The target was an archaeal transcription regulator PadR N-terminal domain-containing protein.

Target sequence: MTEDPKKQFVQRISRSFLDILILRLIQAEPMWGYKIIKKTESLFEIKLRHGAIYPLLNTLEAEGYARSEKITKKGRIRKVYEITPKGIQLIDAYHEVLKEQLEKLDLQKEA

Starting nanobody (VHH), numbered sequentially along the chain: EVQLVESGGGVVQPGGSLRLSCVASRISSPYDLRAWYRQTPGNQRDWLATISSSGRTEYADSVKGRFTVSRDNAKNTVYLQMNSLRPEDTALYYCRDLNREYWGQGTLVTVSS

The two are predicted to dock like this:
């Protein structure tokens, strides 16, 4: 059994907020779908099925949080995803929710 | 690390115009995505406009047609041209680097009769 509770907690959070994590990756730089998968698996130590990631990317684009563009690189057509202003707004809301939750759980600061 | 410096704020009458500038000390990414926001007291920062390194622009409905974002890549500068200003445009205006999460310190725009 894993003895590192931080690692297990990171994996639970990462799976629950995969859409936000993807948006944060493409916020740093535009990426194609395979690179998103590899970086997410490496950074968050989770295994991702390709069948889970591409429908999520399609949903993010359909809802306006991400935008894609087809480019040709090394003879291959690749769909490159970048974040939109609406996607930034979603990330900002996520950060605000996390901040508020930490403040509400800090009973020592309740006045 | 990147520093963003806004300038061009001031006091203007309703119907007037102002041009804000945002100078970056260096480009943090070849994809340099910059945006303008504004904030009134007691409210969160509102997104106004975004411009990519290639010049693609997007605007909030509240400012579309009155505000124009542009850039001069040789100067690492993004501009916000504000026309037909109204008292409700009075706010602190911020420049933001969307790739690296940097904010400028803001420049105050006051629209008053």
């Amino acid at each position: 059994m894993t003895e590192d509770p931080k690692k297990q907690f990171v994996q639970r959070i990462s799976r629950s907020f995969l859409d936000i994590l993807i948006l944060r990756l493409i916020q740093a730089e535009p990426m194609w779908g395979y690179k998103i998968i590899k970086k997410t698996e490496s950074l968050f130590e989770i295994k991702l099925r390709h069948g889970a990631i591409y429908p999520l990317l399609n949903t993010l684009e359909a809802e306006g949080y991400a935008r894609s563009e087809k480019i040709t690189k090394k003879g291959r057509i690749r769909k490159v995803y970048e974040i939109t202003p609406k996607g930034i707004q979603l990330i900002d809301a996520y950060h605000e929710v996390l901040k508020e939750q930490l403040e509400k759980l800090d009973l020592q600061k309740e006045a | 690390e990147v520093q963003l410096v806004e300038s061009g704020g001031g006091v203007v009458q309703p119907g007037g115009s102002l041009r804000l500038s945002c100078v970056a000390s260096r480009i943090s990414s070849p994809y340099d995505l910059r945006a303008w926001y504004r904030q009134t007291p007691g409210n969160q920062r509102d997104w106004l406009a975004t411009i990519s390194s290639s010049g693609r622009t997007e605007y909030a409905d509240s400012v579309k047609g009155r505000f124009t974002v542009s850039r001069d890549n040789a100067k690492n500068t993004v501009y916000l041209q504000m026309n037909s200003l109204r008292p409700e445009d009075t706010a602190l205006y911020y420049c933001r680097d969307l790739n690296r999460e940097y904010w400028g310190q803001g420049t105050l725009v006051t629209v008053s009769s």

All structures and binding outcomes were computed, and none was confirmed by experiment.

The first variant, E58Q, replaced the binder's CDR2 residue Glu58, which formed a salt bridge with target Arg67 and packed against target Pro85. Compared with the starting design, which served as the template, it was predicted to bind far more weakly. No reliable binding pose emerged. Glutamine has nearly the shape of glutamate but lacks its charge, suggesting that the ion pair mattered.

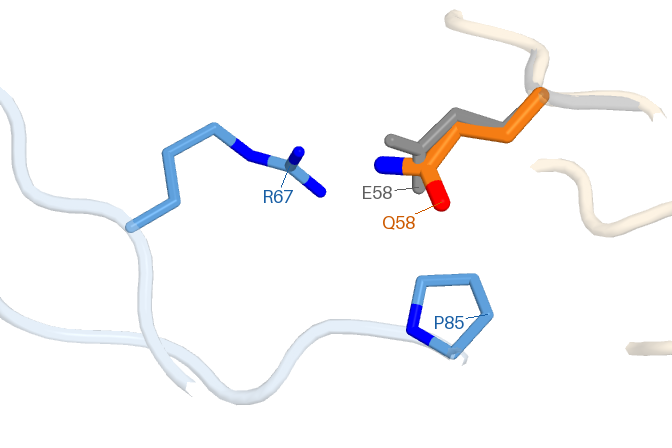
E58Q overlaid on the template's pose near target Arg67 and Pro85, with the old side chain gray, the new one orange and target residues blue. These views use one predicted model apiece and draw its polar contacts as dashes; a bond that most other predictions lack is treated as absent in the text.

R56K changed the binder's Arg56, also in CDR2, which formed salt bridges with target Glu69 and Glu82 and lay against target Arg67 despite their like charges. The predicted effect on binding was unfavorable, and the variant could not be placed with confidence. Positive charge alone appeared insufficient, perhaps because lysine lacks the flat guanidinium group that can stack on another arginine and donate several hydrogen bonds.

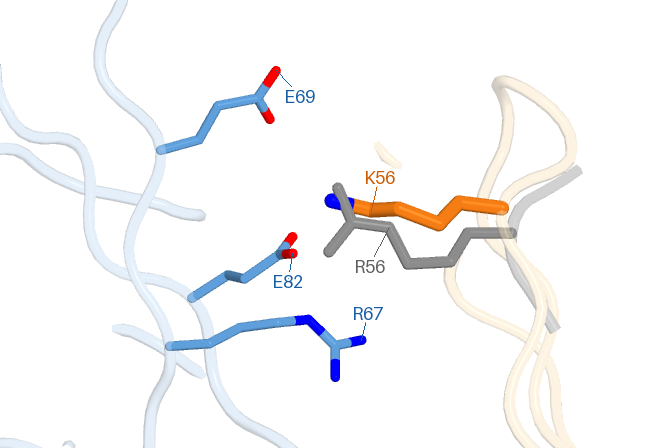
R56K beside target Arg67, Glu69 and Glu82.

R56M placed methionine at the same position, between the target's arginine and two glutamates. Under this replacement, predicted affinity went down, again without a dependable pose. Methionine avoids repulsion from target Arg67 but forms no salt bridges. Together with the lysine result, this suggested that neither length nor charge could substitute for the arginine head group.

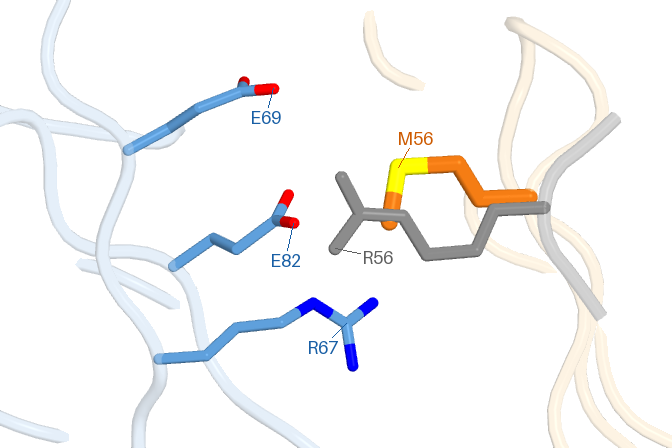
R56M with target Arg67, Glu69 and Glu82.

Y31H/L33G altered two CDR1 residues of the binder: Tyr31, which rested on the target loop at Glu29 and Pro30, and Leu33, which only grazed target Ile83. Against the template, modelled binding was much weaker, and the binding mode was unresolved. A smaller ring could have covered the proline less well, and glycine could have loosened the loop, but the two effects were not separable.

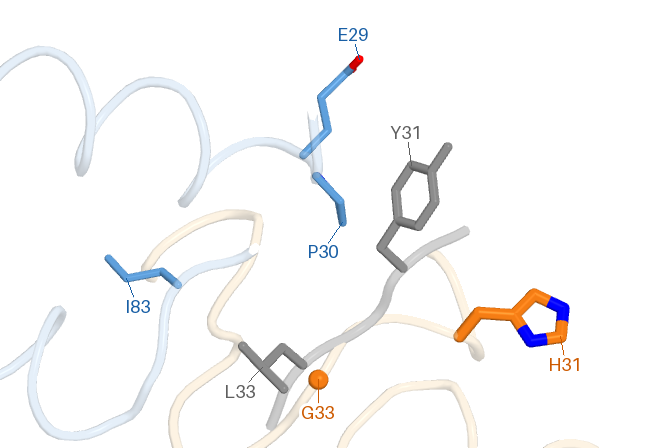
Y31H/L33G overlaid on the template's pose near target Glu29, Pro30 and Ile83.

E58D shortened the binder's acidic side chain facing target Arg67 and Pro85 by one methylene group. Its computed effect on binding was favorable, and the variant became the template. Asp58 kept both the salt bridge and the packing, so the contacts did not explain the gain. A less flexible side chain may have held the charge more steadily, which would fit the poor result with neutral glutamine.

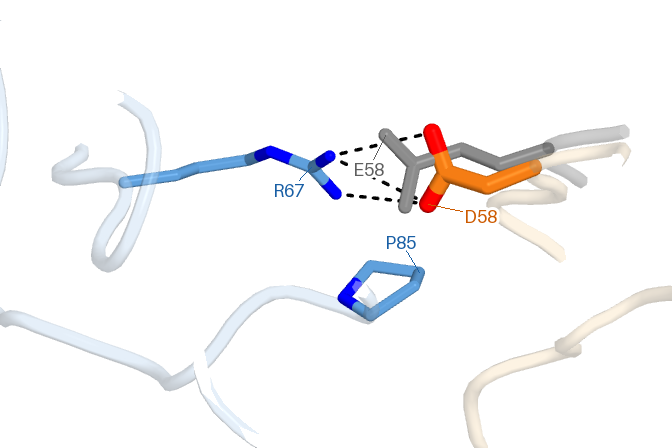
E58D next to target Arg67 and Pro85.

L98F/N99T modified the binder's CDR3. Leu98 packed against target Ile88 and hydrogen-bonded through its backbone to target Gln27, while Asn99 bonded to the backbone of that same glutamine. With these replacements, expected affinity fell sharply, and no credible pose was obtained. The added bulk or the branched threonine may have disturbed the loop's fit against these helical target residues.

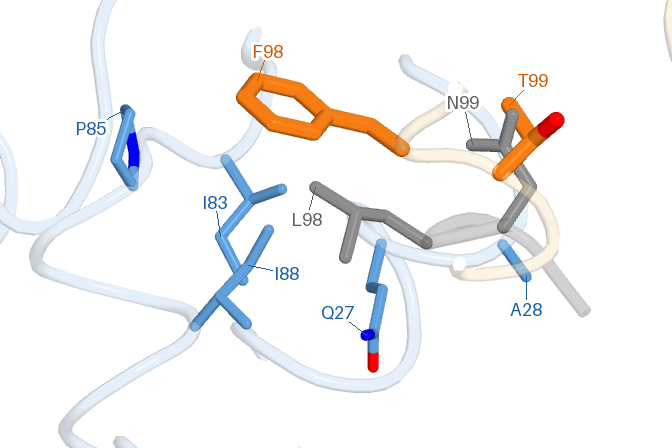
L98F/N99T among target Gln27, Ala28, Ile83, Pro85 and Ile88.

L33Y introduced a large aromatic residue into the binder's CDR1, where leucine made only marginal contact with Ile83 on a target strand. Relative to the template, the variant was predicted to bind far more weakly. Its orientation on the target remained uncertain, leaving no contacts to interpret. Tyrosine was apparently not accommodated in this sequence background.

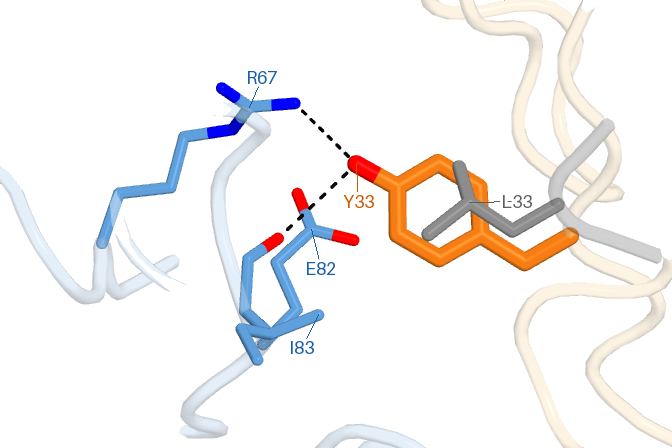
L33Y near target Arg67, Glu82 and Ile83.

L98F was next tested alone, exchanging the binder's leucine that contacted target Gln27 and Ile88. The predicted effect was strongly unfavorable, with no trustworthy pose. Phenylalanine was thus sufficient to impair the modelled interface of this template without N99T, possibly because the surrounding residues did not allow the rigid ring to settle.

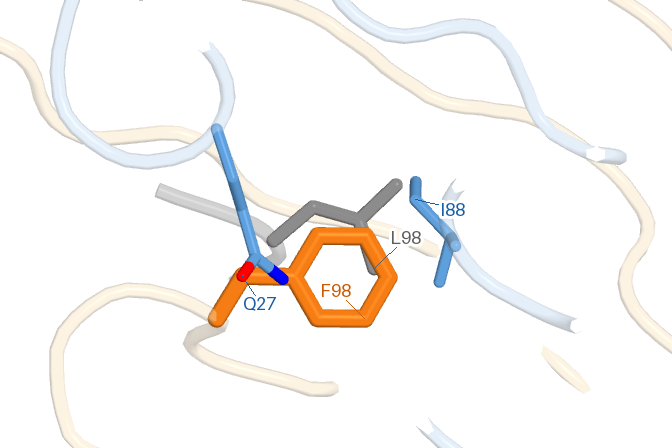
L98F beside target Gln27 and Ile88.

S52N/L98F/N99T combined the two CDR3 replacements, at the positions facing target Gln27 and Ile88, with a change at the binder's CDR2 residue Ser52, which had no persistent target contact. Computed affinity dropped steeply, and the complex was poorly defined. Asparagine did not rescue the CDR3 pair, and its own contribution could not be judged.

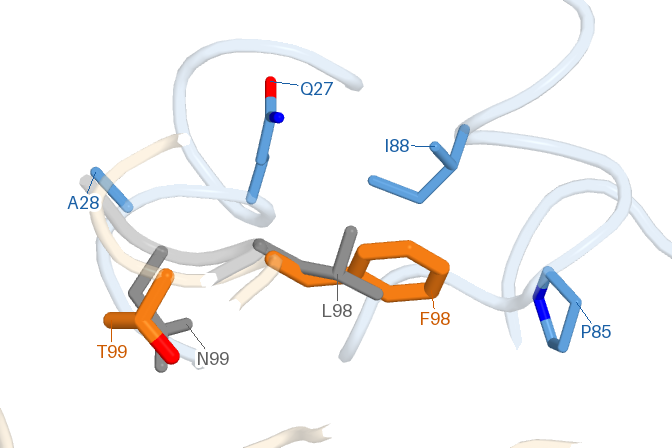
The L98F/N99T portion of the variant, with target Gln27, Ala28, Pro85 and Ile88.

L33Y/L98F/N99T joined the same CDR3 pair to tyrosine at binder position 33, where leucine lightly touched target Ile83. Set against the template, this variant was expected to bind much more weakly and yielded no convincing pose. The two aromatic residues did not appear to compensate for each other in this combination.

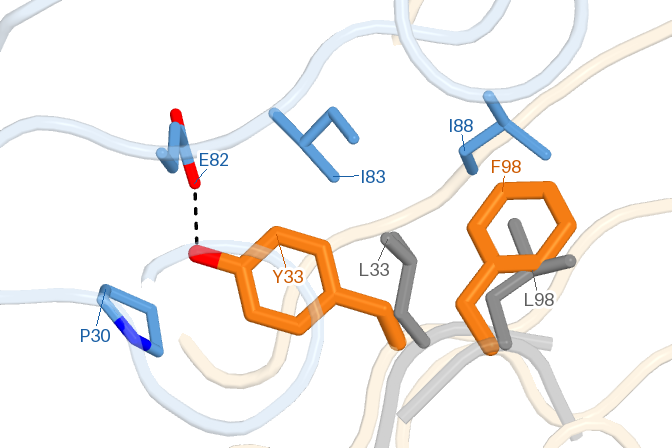
L33Y and L98F with target Pro30, Glu82, Ile83 and Ile88.

S28I/S52N replaced two binder serines, in CDR1 and CDR2 respectively, neither of which touched the target consistently. The modelled effect on binding was favorable, and both replacements were carried into the template. Ile28 still made no stable contact, whereas Asn52 formed a hydrogen bond to target Glu82, and the binder's Arg56 lost its salt bridge to that residue. The longer reach of asparagine toward the target strand plausibly helped, although an indirect effect of Ile28 could not be excluded.

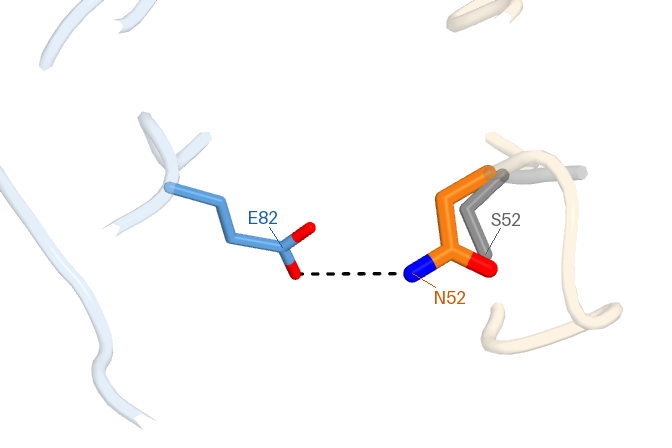
The S52N replacement and target Glu82.

L33Y/L98F/R100E changed the binder's two leucines, one bordering target Ile83 and the other contacting target Gln27 and Ile88, together with Arg100, a CDR3 residue without a lasting target contact. Under these replacements, predicted affinity went down markedly, and no pose was well supported. An added negative charge may have been poorly suited to a site containing several acidic residues, but the charge reversal was not tested alone.

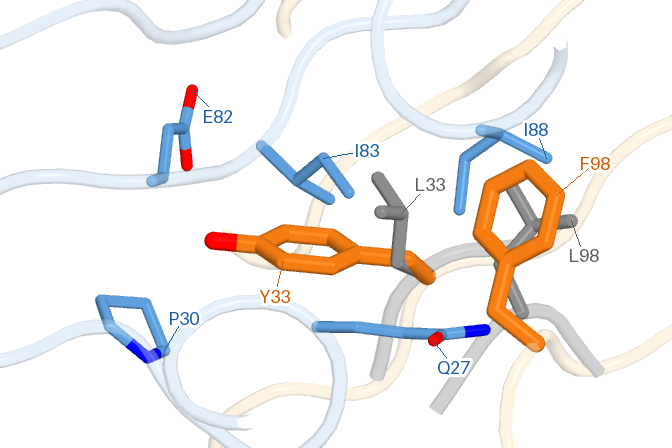
L33Y and L98F overlaid on the template's pose near target Gln27, Pro30, Glu82, Ile83 and Ile88.

L33Y/L98F/E101N replaced the same two leucines along with the binder's CDR3 residue Glu101, which hydrogen-bonded to target Gln27 but lay close to the like-charged target Asp92. Compared with the template, the variant was predicted to bind more tightly, and all three replacements were retained. Tyr33 packed against target Glu82 and Ile83 and formed hydrogen bonds to target Arg67 and the Ile83 backbone. Phe98 kept the backbone bond to target Gln27 and covered both Pro85 and Ile88 of the target, while Asn101 made only slight contact with Gln27. The binder's Thr50 regained contact with target Pro85 as its Asp58 lost it.

Relief of the repulsion near target Asp92 may have let the two rings settle into place. This variant differed from the preceding one at both binder positions 100 and 101, however, so no single replacement could be credited.

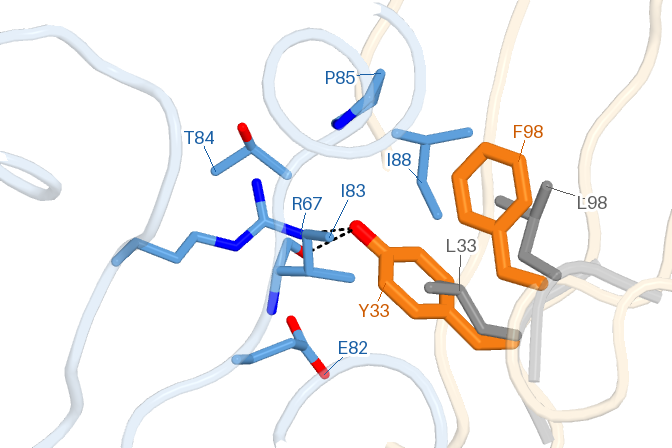
L33Y and L98F with target Arg67, Glu82, Ile83, Thr84, Pro85 and Ile88.

T50I/R96K altered the binder's CDR2 residue Thr50, which packed against target Pro85, and its CDR3 residue Arg96, which formed a salt bridge with target Asp92. The computed effect was highly unfavorable, and the variant lacked a reliable pose. Isoleucine may have crowded the proline, or lysine may have paired less well with the aspartate.

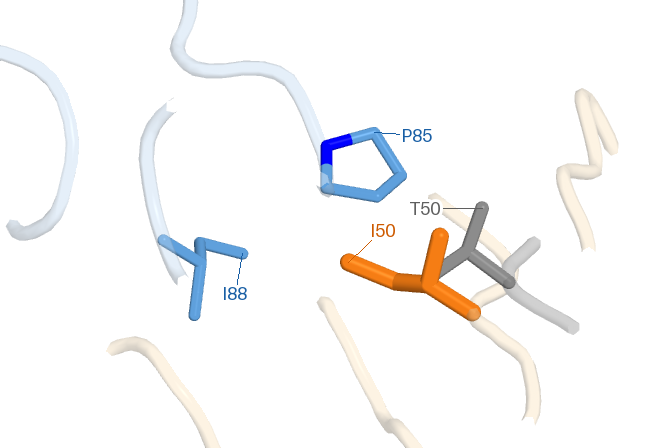
The T50I replacement near target Pro85 and Ile88.

R96F exchanged only the binder's arginine paired with target Asp92, substituting an uncharged ring. With this replacement, predicted affinity declined greatly. Phe96 packed against target Ile88, and the binder's Asn101 gained a hydrogen bond to target Gln27, but the salt bridge was gone. The new contacts apparently could not make up for leaving the aspartate without its partner.

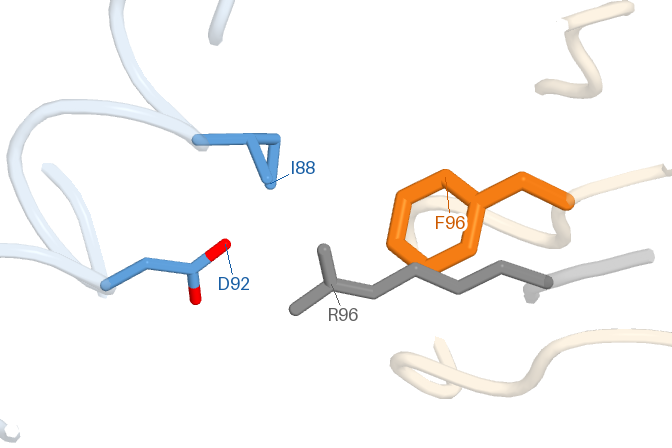
R96F with target Ile88 and Asp92.

Y31N/N52D/F98M affected all three binder CDRs. Tyr31 lay on target Glu29 and Pro30, Asn52 bonded to target Glu82, and Phe98 contacted target Gln27, Pro85 and Ile88. Against the template, modelled binding was far weaker, and no clear binding mode was found. The variant removed two aromatic surfaces and placed a negative charge beside a target glutamate, any of which could have contributed.

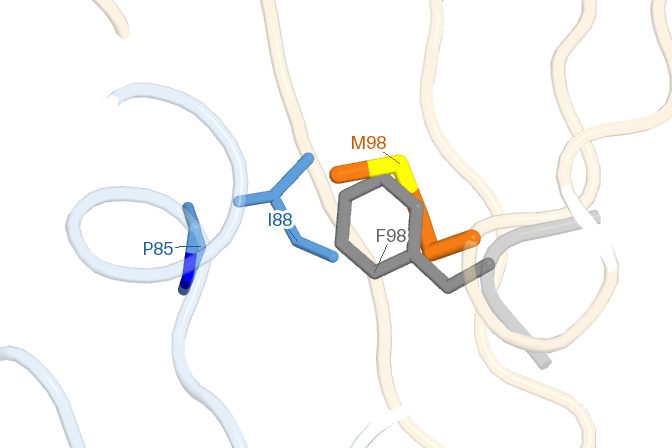
The F98M replacement beside target Pro85 and Ile88.

N99K replaced the binder's CDR3 asparagine that hydrogen-bonded to the backbone of target Gln27. The predicted effect on binding was essentially null, and the template was kept. Lys99 packed against target Ala28 instead, and the binder's Tyr31 gained a hydrogen bond to target Glu82. The original bond therefore seemed replaceable, with the new contacts perhaps offsetting its loss.

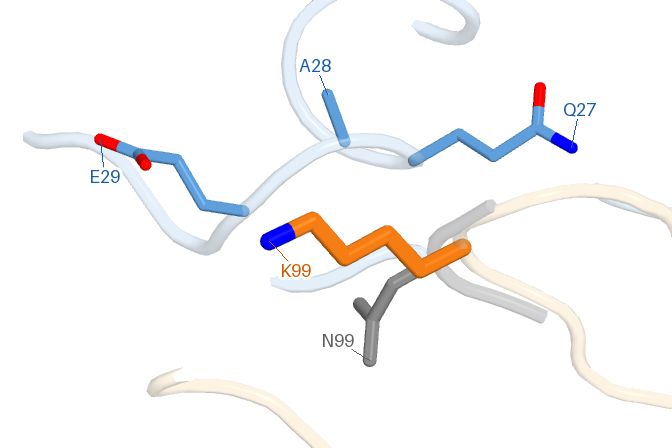
N99K near target Gln27, Ala28 and Glu29.

Y31D/Y33F/R56Y changed the binder's Tyr31 on the target's Glu29–Pro30 loop, its Tyr33 against target Arg67, Glu82 and Ile83, and its Arg56, which by then rested on target Arg67 without salt bridges. Under these replacements, expected affinity fell substantially, and the pose could not be established. Likely liabilities included an aspartate near target Glu29 and the loss of the hydroxyl at binder position 33 and the guanidinium at 56, though none was isolated.

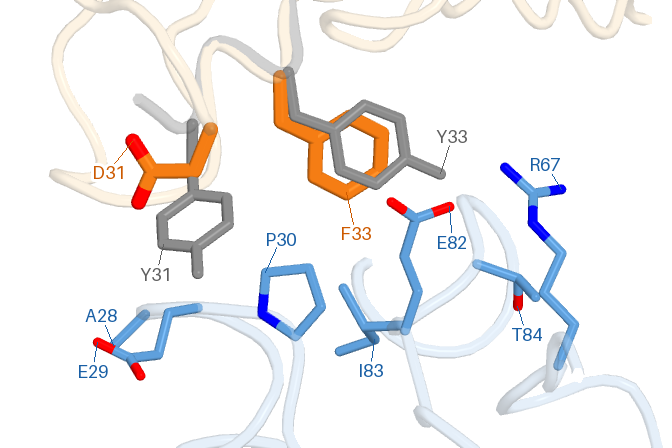
Y31D and Y33F overlaid on the template's pose near target Glu29, Pro30, Arg67, Glu82 and Ile83.

Y33M replaced only the binder's tyrosine that packed against target Glu82 and Ile83 and bonded to target Arg67 and the Ile83 backbone. Relative to the template, the variant was predicted to bind more weakly. Met33 merely brushed the two residues that tyrosine had covered and formed neither hydrogen bond, although the binder's Asp58 recovered its packing on target Pro85. The ring and hydroxyl thus appeared valuable in this background, even though introducing tyrosine had been unfavorable in an earlier one.

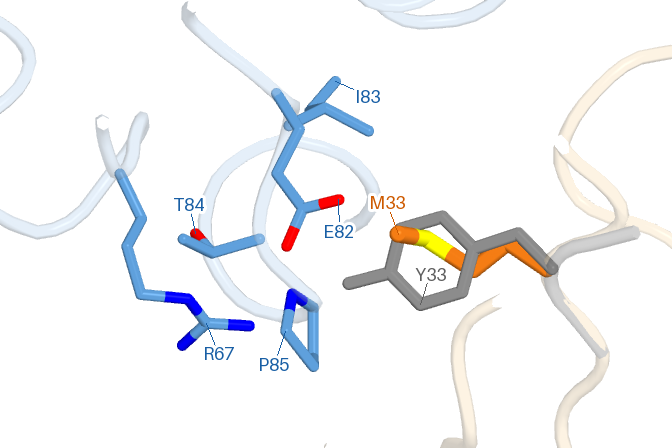
Y33M with target Arg67, Glu82, Ile83, Thr84 and Pro85.

The best design overall carried S28I/L33Y/S52N/E58D/L98F/E101N. It was predicted to bind far better than the starting nanobody, and its interface was modelled with moderate confidence.

Final sequence: EVQLVESGGGVVQPGGSLRLSCVASRIISPYDYRAWYRQTPGNQRDWLATINSSGRTDYADSVKGRFTVSRDNAKNTVYLQMNSLRPEDTALYYCRDFNRNYWGQGTLVTVSS

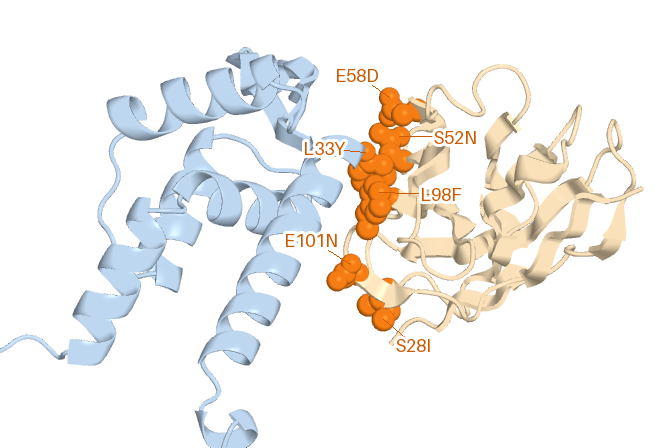
The final complex, with the target pale blue, the binder pale orange and side chains differing from the start shown as orange spheres.

Taken together, the predictions favored a binder with complementary charges at two sites: a short acidic residue at position 58 for target Arg67, and arginine at position 96 for target Asp92. Along the target strands, they favored the binder's Tyr33 for combined packing and hydrogen bonding, a neutral hydrogen-bond donor such as Asn52 opposite target Glu82, and retention of Arg56 against target Arg67. The target's nonpolar Pro85 and Ile88 were covered by the binder's Phe98, with Thr50 and framework Trp47 also on the proline, while binder Tyr31 covered target Glu29 and Pro30. The binder's CDR3 held target Gln27 through the backbone of residue 98, and position 99 tolerated either asparagine or lysine.

The predictions argued against neutralizing binder position 58 or 96, or substituting lysine or methionine at 56. Less directly, they discouraged removing the ring at binder position 31 and placing acidic residues near target Glu29, Glu82 or Asp92. Tyr33 and Phe98 were favored only together, in a binder that also carried Ile28, Asn52, Arg100 and the neutral Asn101, so the predictions supported adopting them as part of that set rather than individually.